A binder for this site on L-2,4-diaminobutyric acid acetyltransferase from Gammaproteobacteria had two kinds of chemistry to satisfy: aromatic and leucine side chains on the target's helices and strands, and polar, often acidic groups in the loops beside them. All structures and binding effects here came from computed models of the interface, not from measurements.

Target sequence: MRNENTAMHIPDGRQSETILRTPTADDGPSVHQLISRCPPLDENSVYCNLLQCTHWASTCVIAETADEADESGKKTPGGFISGYLLPEDANTLFIWQVAVDRTMRGKGLAGKMLRAILARDACRTVSHLQTTINPSNQASWKLFEKLAQDLGADMQRRTLFDASQFSDDHEEEVLLTIGPFDPSCLRD

Starting minibinder, 88 residues: MTPEDQRILSQMLQVVHQAQRRRGFSFSPDPERVREIVEFLRARGLDGERFRELVENAARATTPAERKAANEALSDEVLRQGRAILAQ

In silico complex, binder last:
């Protein structure tokens, strides 16, 4: 019998434990604040983050550390990933944004968060992951390349928009598809 | 939540995502998708025309302030509609 993945403890070398959990509606505002602290990520409206934390919570994940709790015991998010299953292809998980607080970077946290989402019951039929990446974003490329390697999956790339299609200095975007893979191996 | 509810909610989220990712080109969601959402909402006794109006407002937004306001309004409406769908 497979176990539901409600919280995970991830030891790190910084003397704090990281907990990965499904967001709830109460997390929307703090997720919004985390994203605002993570340039160059585009800020969502707080209502968008509420949507992610309520209706799409099953394909989103929050990372928290015990050391970030204030004196009242409230924890603050150190990471957040949002995603949703494509409406025309529920076998594909689309990853919208990956936010990791500056103090939590360099520890493989984003990869652990992605694996936590893929291990959920909501993703049991997922065989592909998609996301969009700017070509210069080396951290995102390394993240998803490592994920594909760990899943034994192919990577396909397609340019969605080149830089000449933007009205500002944004780079072109690449649609990355990883798959096929079987997420059941992540639930061990 | 039924599979049809889940599909429509995911389509609404995809419309919200497109509005927020426009990045210098026009926001122009698939009219057939918008029509499907509106028809679903109407069939459940919900205000599908409000959803259509907010999508059209987002499509017409041209300044950063207008885009921000339109995206917030659209996201809030999708949150409200999602709650209403799940309450039935």
């Amino acid at each position: 019998m497979r176990n539901e993945n409600t919280a995970m403890h991830i030891p790190d070398g910084r003397q704090s434990e990281t907990i990965l959990r499904t967001p709830t509606a109460d997390d929307g505002p703090s997720v919004h604040q985390l994203i605002s602290r993570c340039p160059p990520l585009d800020e969502n409206s707080v209502y968008c983050n509420l949507l992610q934390c309520t209706h799409w919570a099953s394909t989103c994940v929050i990372a928290e550390t015990a050391d970030e709790a204030d004196e009242s015991g409230k924890k603050t998010p150190g990471g957040f990933i949002s995603g949703y299953l494509l409406p025309e292809d529920a076998n594909t998980l689309f990853i919208w944004q990956v936010a990791v607080d500056r103090t939590m970077r360099g520890k493989g946290l984003a990869g652990k968060m992605l694996r936590a989402i893929l291990a959920r019951d909501a993703c049991r039929t997922v065989s592909h992951l998609q996301t969009t990446i700017n070509p210069s974003n080396q951290a995102s490329w390394k993240l998803f390349e490592k994920l594909a390697q760990d899943l034994g999956a192919d990577m396909q790339r397609r340019t969605l928009f080149d830089a000449s299609q933007f009205s500002d200095d944004h780079e072109e975007e690449v649609l990355l598809t990883i798959g096929p893979f079987d997420p059941s191996c992540l639930r061990d | 939540m039924t599979p049809e509810d889940q599909r429509i909610l995911s389509q609404m989220l995809q419309v919200v995502h497109q509005a927020q990712r426009r990045r210098g080109f026009s926001f122009s969601p698939d009219p057939e998708r918008v029509r499907e959402i509106v028809e679903f909402l109407r069939a459940r006794g919900l205000d599908g025309e409000r959803f259509r109006e907010l999508v059209e407002n987002a499509a017409r937004a041209t300044t950063p302030a207008e885009r921000k306001a339109a995206n917030e309004a659209l996201s809030d409406e999708v949150l409200r509609q999602g709650r209403a769908i799940l309450a039935q």

The binder's first helix lay against target Trp56, Tyr84, Pro87 and Trp96, while its fourth covered target Tyr47, Leu51 and His55. Binder Arg21 and Arg23 reached toward the acidic loops. This design was the current lead at the outset, and each trial made one substitution in whichever design then held that place.

Trial 1 changed binder Gln20 to Glu, in the first helix, and predicted binding was stronger. Glutamine had hydrogen-bonded to target Asn44 and rested against Cys48. Glutamate kept the hydrogen bond and packed against target Asn44 and Trp96 instead, while binder Val16 gained contact with target Leu51. A carboxylate may have been a better partner for the asparagine amide, although the repacking could also have contributed. Glu20 was carried forward.

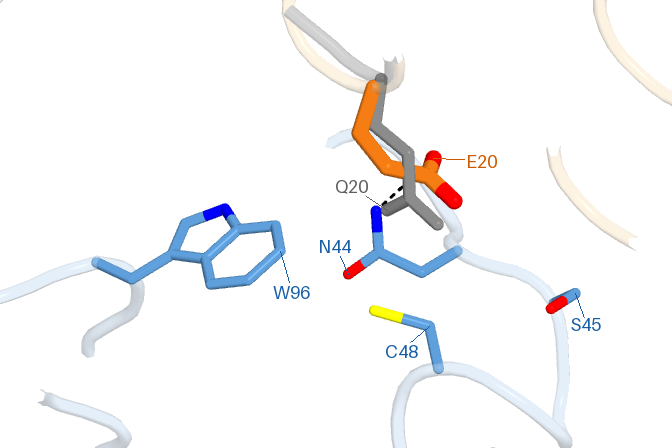
Binder Gln20 to Glu, with the old side chain in gray, the new one in orange, and target Asn44, Ser45, Cys48 and Trp96 in blue. Throughout, dashed lines are the polar contacts of just the one model drawn; some don't hold up in repeat predictions, and the text doesn't count them.

In trial 2, binder Ser10 to Thr came out ahead in the prediction. This first-helix serine had touched only target Pro87, whereas threonine also met Trp56 and Tyr84 and hydrogen-bonded to Trp56. Its extra methyl group probably filled space beside the rings while preserving a hydroxyl. Further along, binder Glu20 gained hydrogen bonds to target Ser45, and binder His17 switched its hydrogen bond from target Tyr84 to Gln52, though some packing with target Phe94 and Trp96 was lost. Thr10 joined the current lead.

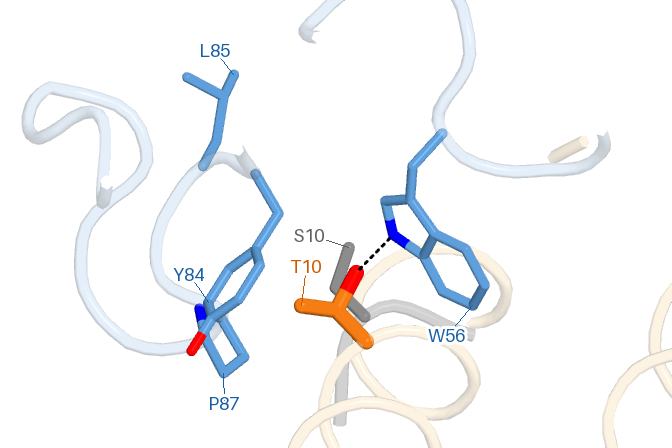
Binder Ser10 to Thr, beside target Trp56, Tyr84, Leu85 and Pro87.

Trial 3 took binder Leu79 to Val, in the fourth helix, and the predicted effect was strongly negative. Leucine had lain against target Leu51 and Thr54, with a backbone hydrogen bond to His55. The variant could not be placed reliably, so its contacts were unknown. Valine is shorter and less comfortable in a helix, and may have failed to reach this patch.

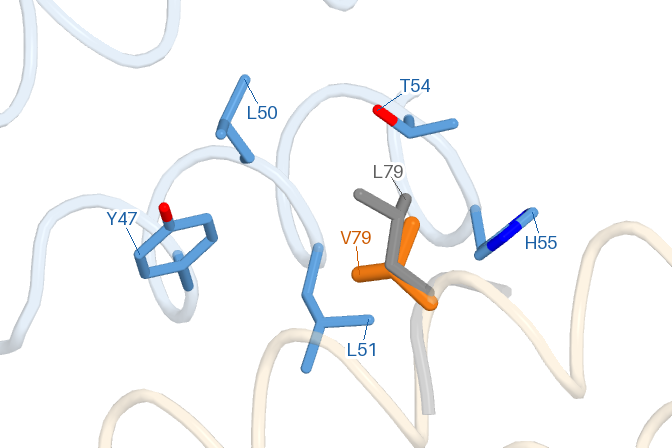
Binder Leu79 to Val, overlaid on the earlier pose, with target Tyr47, Leu50, Leu51, Thr54 and His55.

Binder Leu9 to Ile, in trial 4, was expected to hurt binding badly. The first-helix leucine had leaned on target Trp56, and the variant yielded no trustworthy complex. Both side chains are hydrophobic and equal in size, so shape was the likely problem: isoleucine branches right next to the backbone.

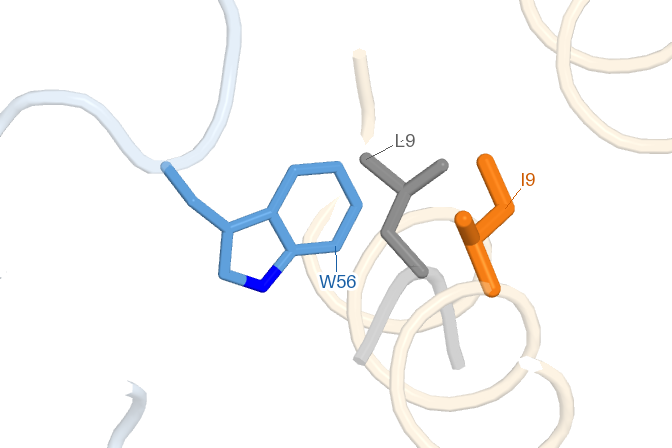
Binder Leu9 to Ile, next to target Trp56.

Trial 5 changed binder Arg7 to Leu, also in the first helix, and predicted binding was much weaker. Arginine had packed against target Pro87, while the leucine variant had no dependable docking. That modest contact did not readily explain so large a loss, though a long side chain with a water-friendly tip may have suited the interface edge.

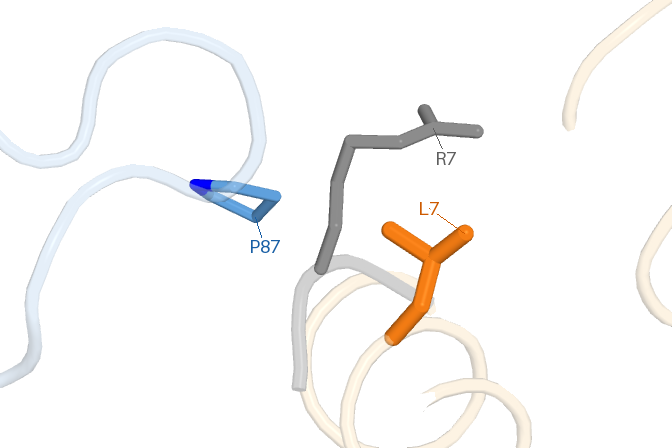
Binder Arg7 to Leu, next to target Pro87.

With binder Glu72 to Gln, in the fourth helix, trial 6 fell far behind in the prediction. Glutamate had rested on target Tyr47, but glutamine only grazed Ser45, and the binder shifted. Hydrogen bonds from binder His17 to target Gln52 and from binder Glu20 to the target Ser45 backbone disappeared, while new contacts formed with target Trp96. Since the side chains are similar in shape, the charge may have helped position the helix, although no salt bridge was seen.

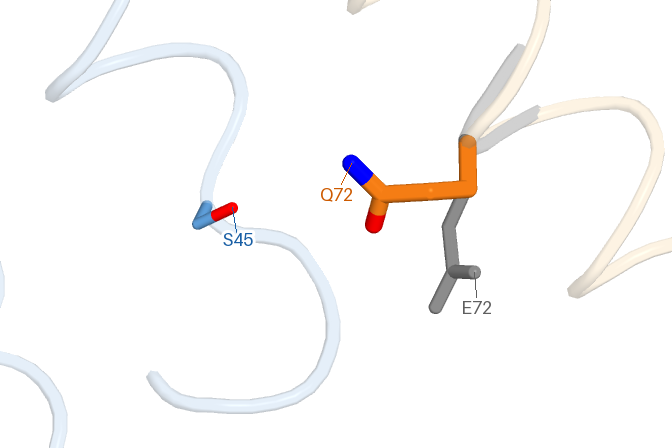
Binder Glu72 to Gln near target Ser45, with the old binder overlaid on the new pose.

Trial 7, binder Arg21 to Gln, had a large negative effect on predicted binding. From the end of the first helix, arginine had contacted target Trp96 and formed a salt bridge with Glu173. No credible arrangement emerged for the variant. Being shorter and neutral, glutamine could not supply that charge pairing, a plausible reason for the loss.

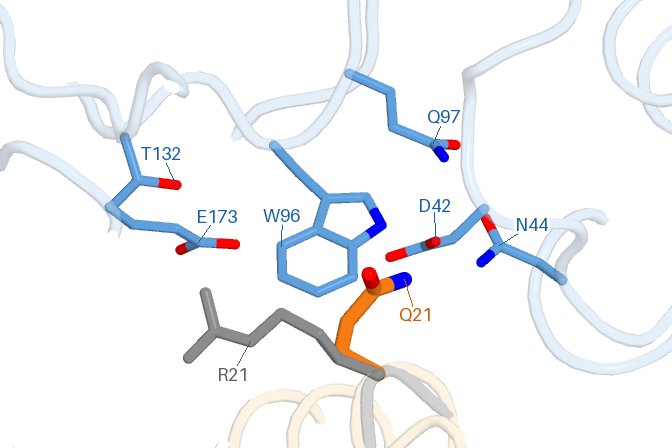
Binder Arg21 to Gln, overlaid on the earlier pose, with target residues including Asp42, Trp96, Thr132 and Glu173.

Trial 8 changed binder Leu86 to Tyr and left predicted binding about the same. Near the end of the fourth helix, leucine had only brushed target His55, and tyrosine found no lasting partner. Contacts rearranged around binder Leu13, His17 and Glu20 without net benefit. The position appeared peripheral, and the current lead kept its leucine.

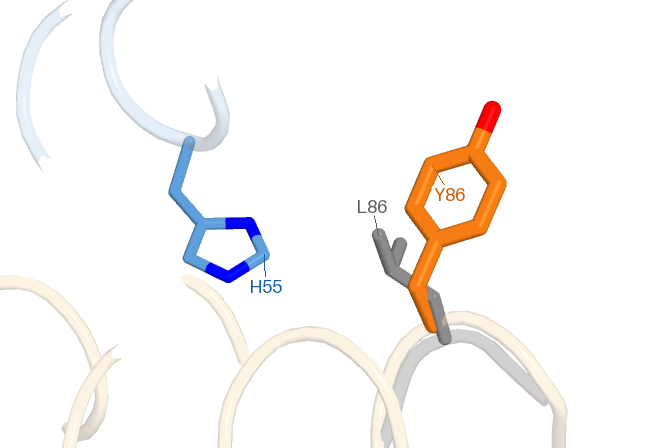
Binder Leu86 to Tyr, shown with target His55.

In trial 9, binder Leu9 to Gln made predicted binding far weaker. Where leucine had covered target Trp56, the glutamine variant gave no reliable structure to inspect. A polar amide was presumably a poor substitute against the indole ring. Together with the isoleucine result, this suggested that both hydrophobicity and shape mattered here.

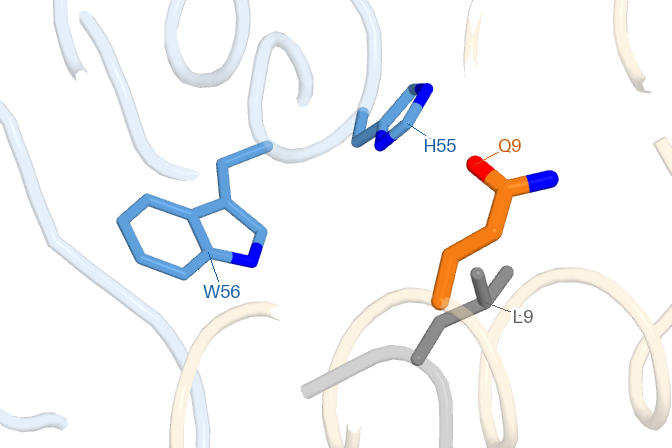
Binder Leu9 to Gln, beside target His55 and Trp56.

Trial 10 changed binder Leu13 to Ile and came out far behind in the prediction. In the middle of the first helix, leucine had nestled among target Leu51, Trp56 and Tyr84. The variant's placement was uncertain, but moving the branch toward the backbone may have spoiled the fit in this hydrophobic cluster.

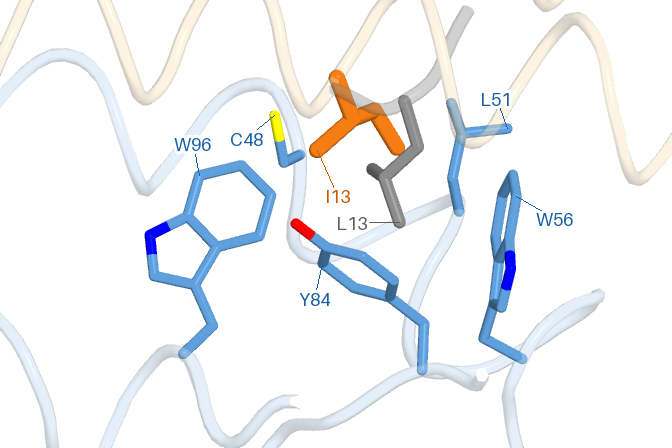
Binder Leu13 to Ile, among target Cys48, Leu51, Trp56, Tyr84 and Trp96.

Binder Asp76 to Lys, in trial 11, was expected to help binding. Both side chains lay against target Tyr47 from the fourth helix. Lysine's longer hydrocarbon stretch may have suited the ring, or removing a carboxylate may have been favorable in itself. Elsewhere, binder Gln6 gained a hydrogen bond to the target His55 backbone, binder Leu13 regained target Trp96, and binder His17 hydrogen-bonded to target Tyr84 instead of Gln52. That histidine stopped packing against the tyrosine, and binder Glu20 lost its bond to the target Ser45 backbone. This variant became the current lead.

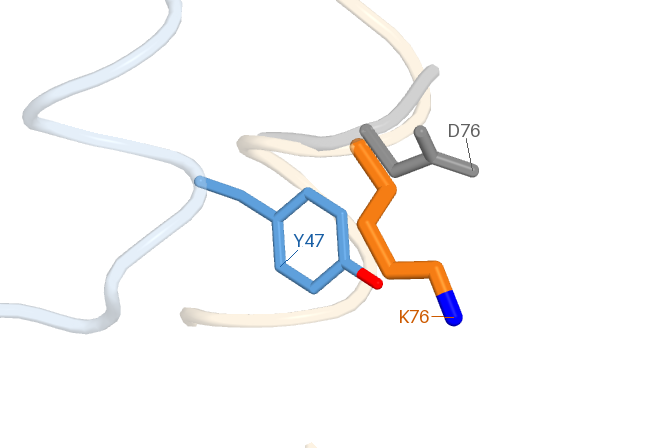
Binder Asp76 to Lys, next to target Tyr47.

Trial 12 took binder Lys76 to Tyr, and the prediction was essentially level. Tyrosine kept the contact with target Tyr47. Binder Glu20 and Ser75 picked up target Cys48, while binder Gln6 lost its hydrogen bond. Because a neutral ring did as well as lysine, positive charge was probably not the source of the preceding gain. Lys76 stayed.

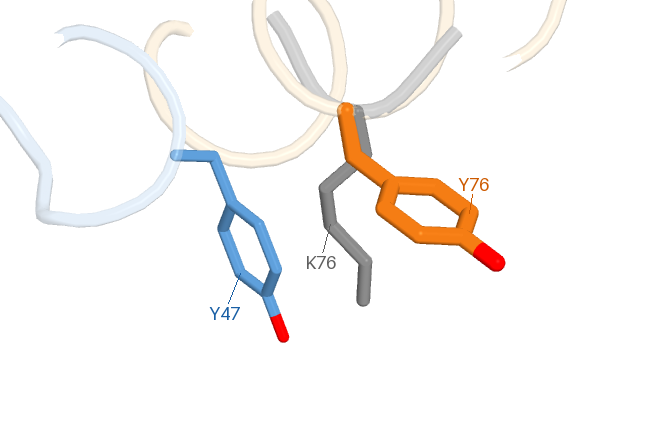
Binder Lys76 to Tyr, next to target Tyr47.

In trial 13, binder Phe25 to His made little difference to predicted binding. From the loop after the first helix, phenylalanine had met target Phe166, whereas histidine only skimmed Ser164 and Asp169. The aromatic pairing apparently contributed little, and the current lead was unchanged.

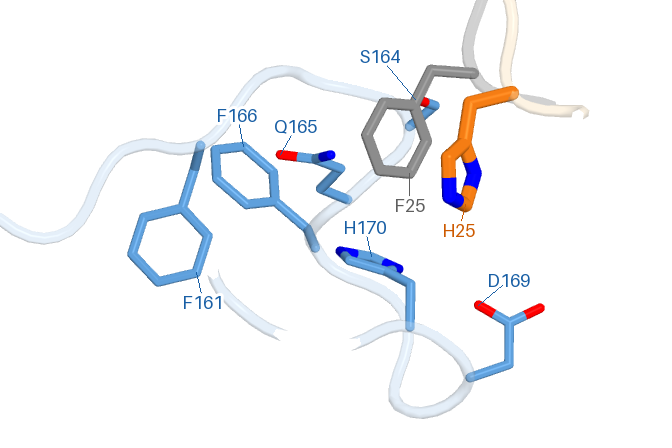
Binder Phe25 to His, with target residues including Ser164, Phe166 and Asp169.

Trial 14 tested binder Leu13 to Ile with Lys76 now present, and predicted binding was much weaker. Isoleucine touched the same target residues as leucine: Trp56, Tyr84 and Trp96. Binder Gln6 lost its hydrogen bond, but that had happened without penalty in trial 12. The contacts therefore did not explain the drop. Poorer packing geometry or lower helix propensity would fit both trials of this substitution.

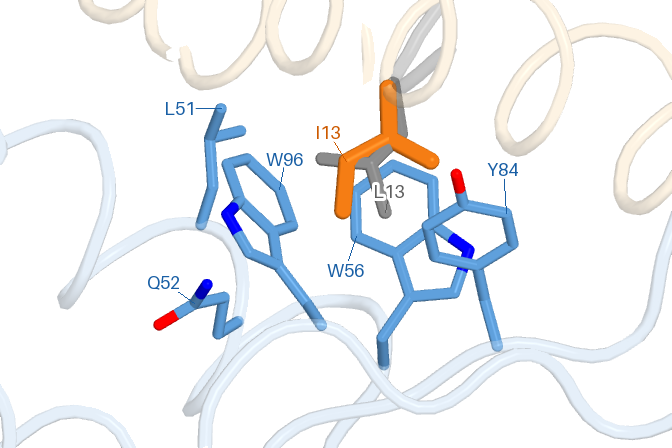
Binder Leu13 to Ile, among target Leu51, Gln52, Trp56, Tyr84 and Trp96.

For binder Phe25 to Ile, in trial 15, the predicted effect was roughly neutral. The loop's contact with target Phe166 vanished without a stable replacement, and the binder Gln6 hydrogen bond was again lost. As with histidine, giving up the phenyl ring seemed to cost little. The substitution was not kept.

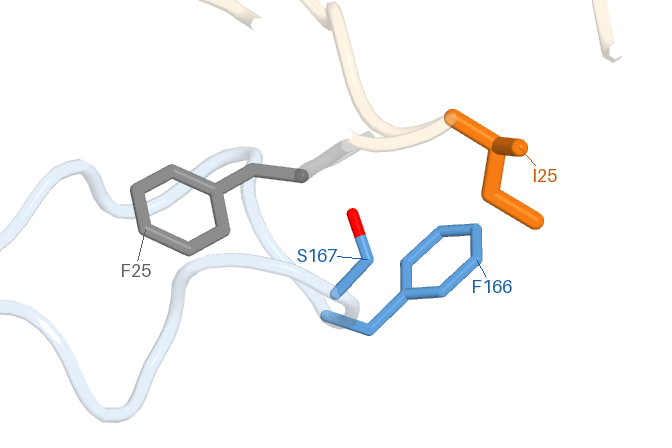
Binder Phe25 to Ile near target Phe166 and Ser167, with the old binder overlaid on the new pose.

The best design overall was that of trial 11, combining Ser10 to Thr, Gln20 to Glu and Asp76 to Lys. Its predicted binding was far stronger than the starting design's, and its interface was modelled with confidence.

Its sequence: MTPEDQRILTQMLQVVHQAERRRGFSFSPDPERVREIVEFLRARGLDGERFRELVENAARATTPAERKAANEALSKEVLRQGRAILAQ

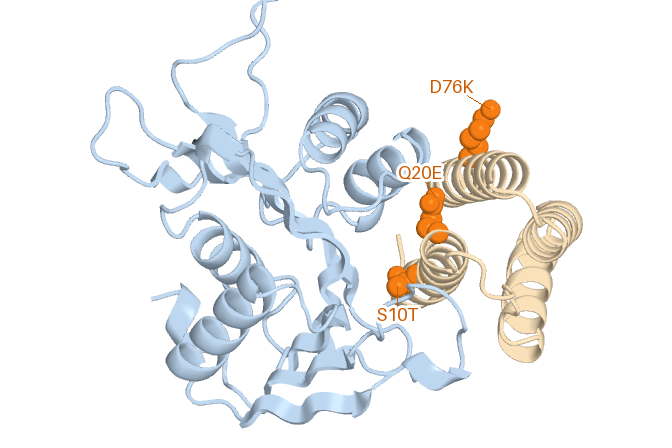
The whole final complex, with the target in pale blue, the binder in pale orange, and side chains that differ from the start as orange spheres.

The predictions favored a binder with leucines at positions 9 and 13 against the target's aromatic patch around Trp56, and another at 79 against target Leu50, Leu51 and Thr54. They preferred threonine at binder position 10, offering both packing and a hydrogen bond, with glutamate at 20 facing target Asn44 and arginine at 21 paired with target Glu173. Beside target Tyr47, they favored binder Glu72 and a larger, non-acidic side chain at 76, either lysine or tyrosine. Binder His17 hydrogen-bonded to target Tyr84 and Trp96 but was never varied, while binder positions 25 and 86 tolerated the substitutions tried.

The changes to avoid, by these predictions, were replacing the binder's interface leucines with beta-branched residues, putting a polar amide at 9, neutralizing Arg21 or Glu72, and exchanging Arg7 for leucine. Against the target's hydrophobic patches, side-chain shape appeared to matter as much as hydrophobicity.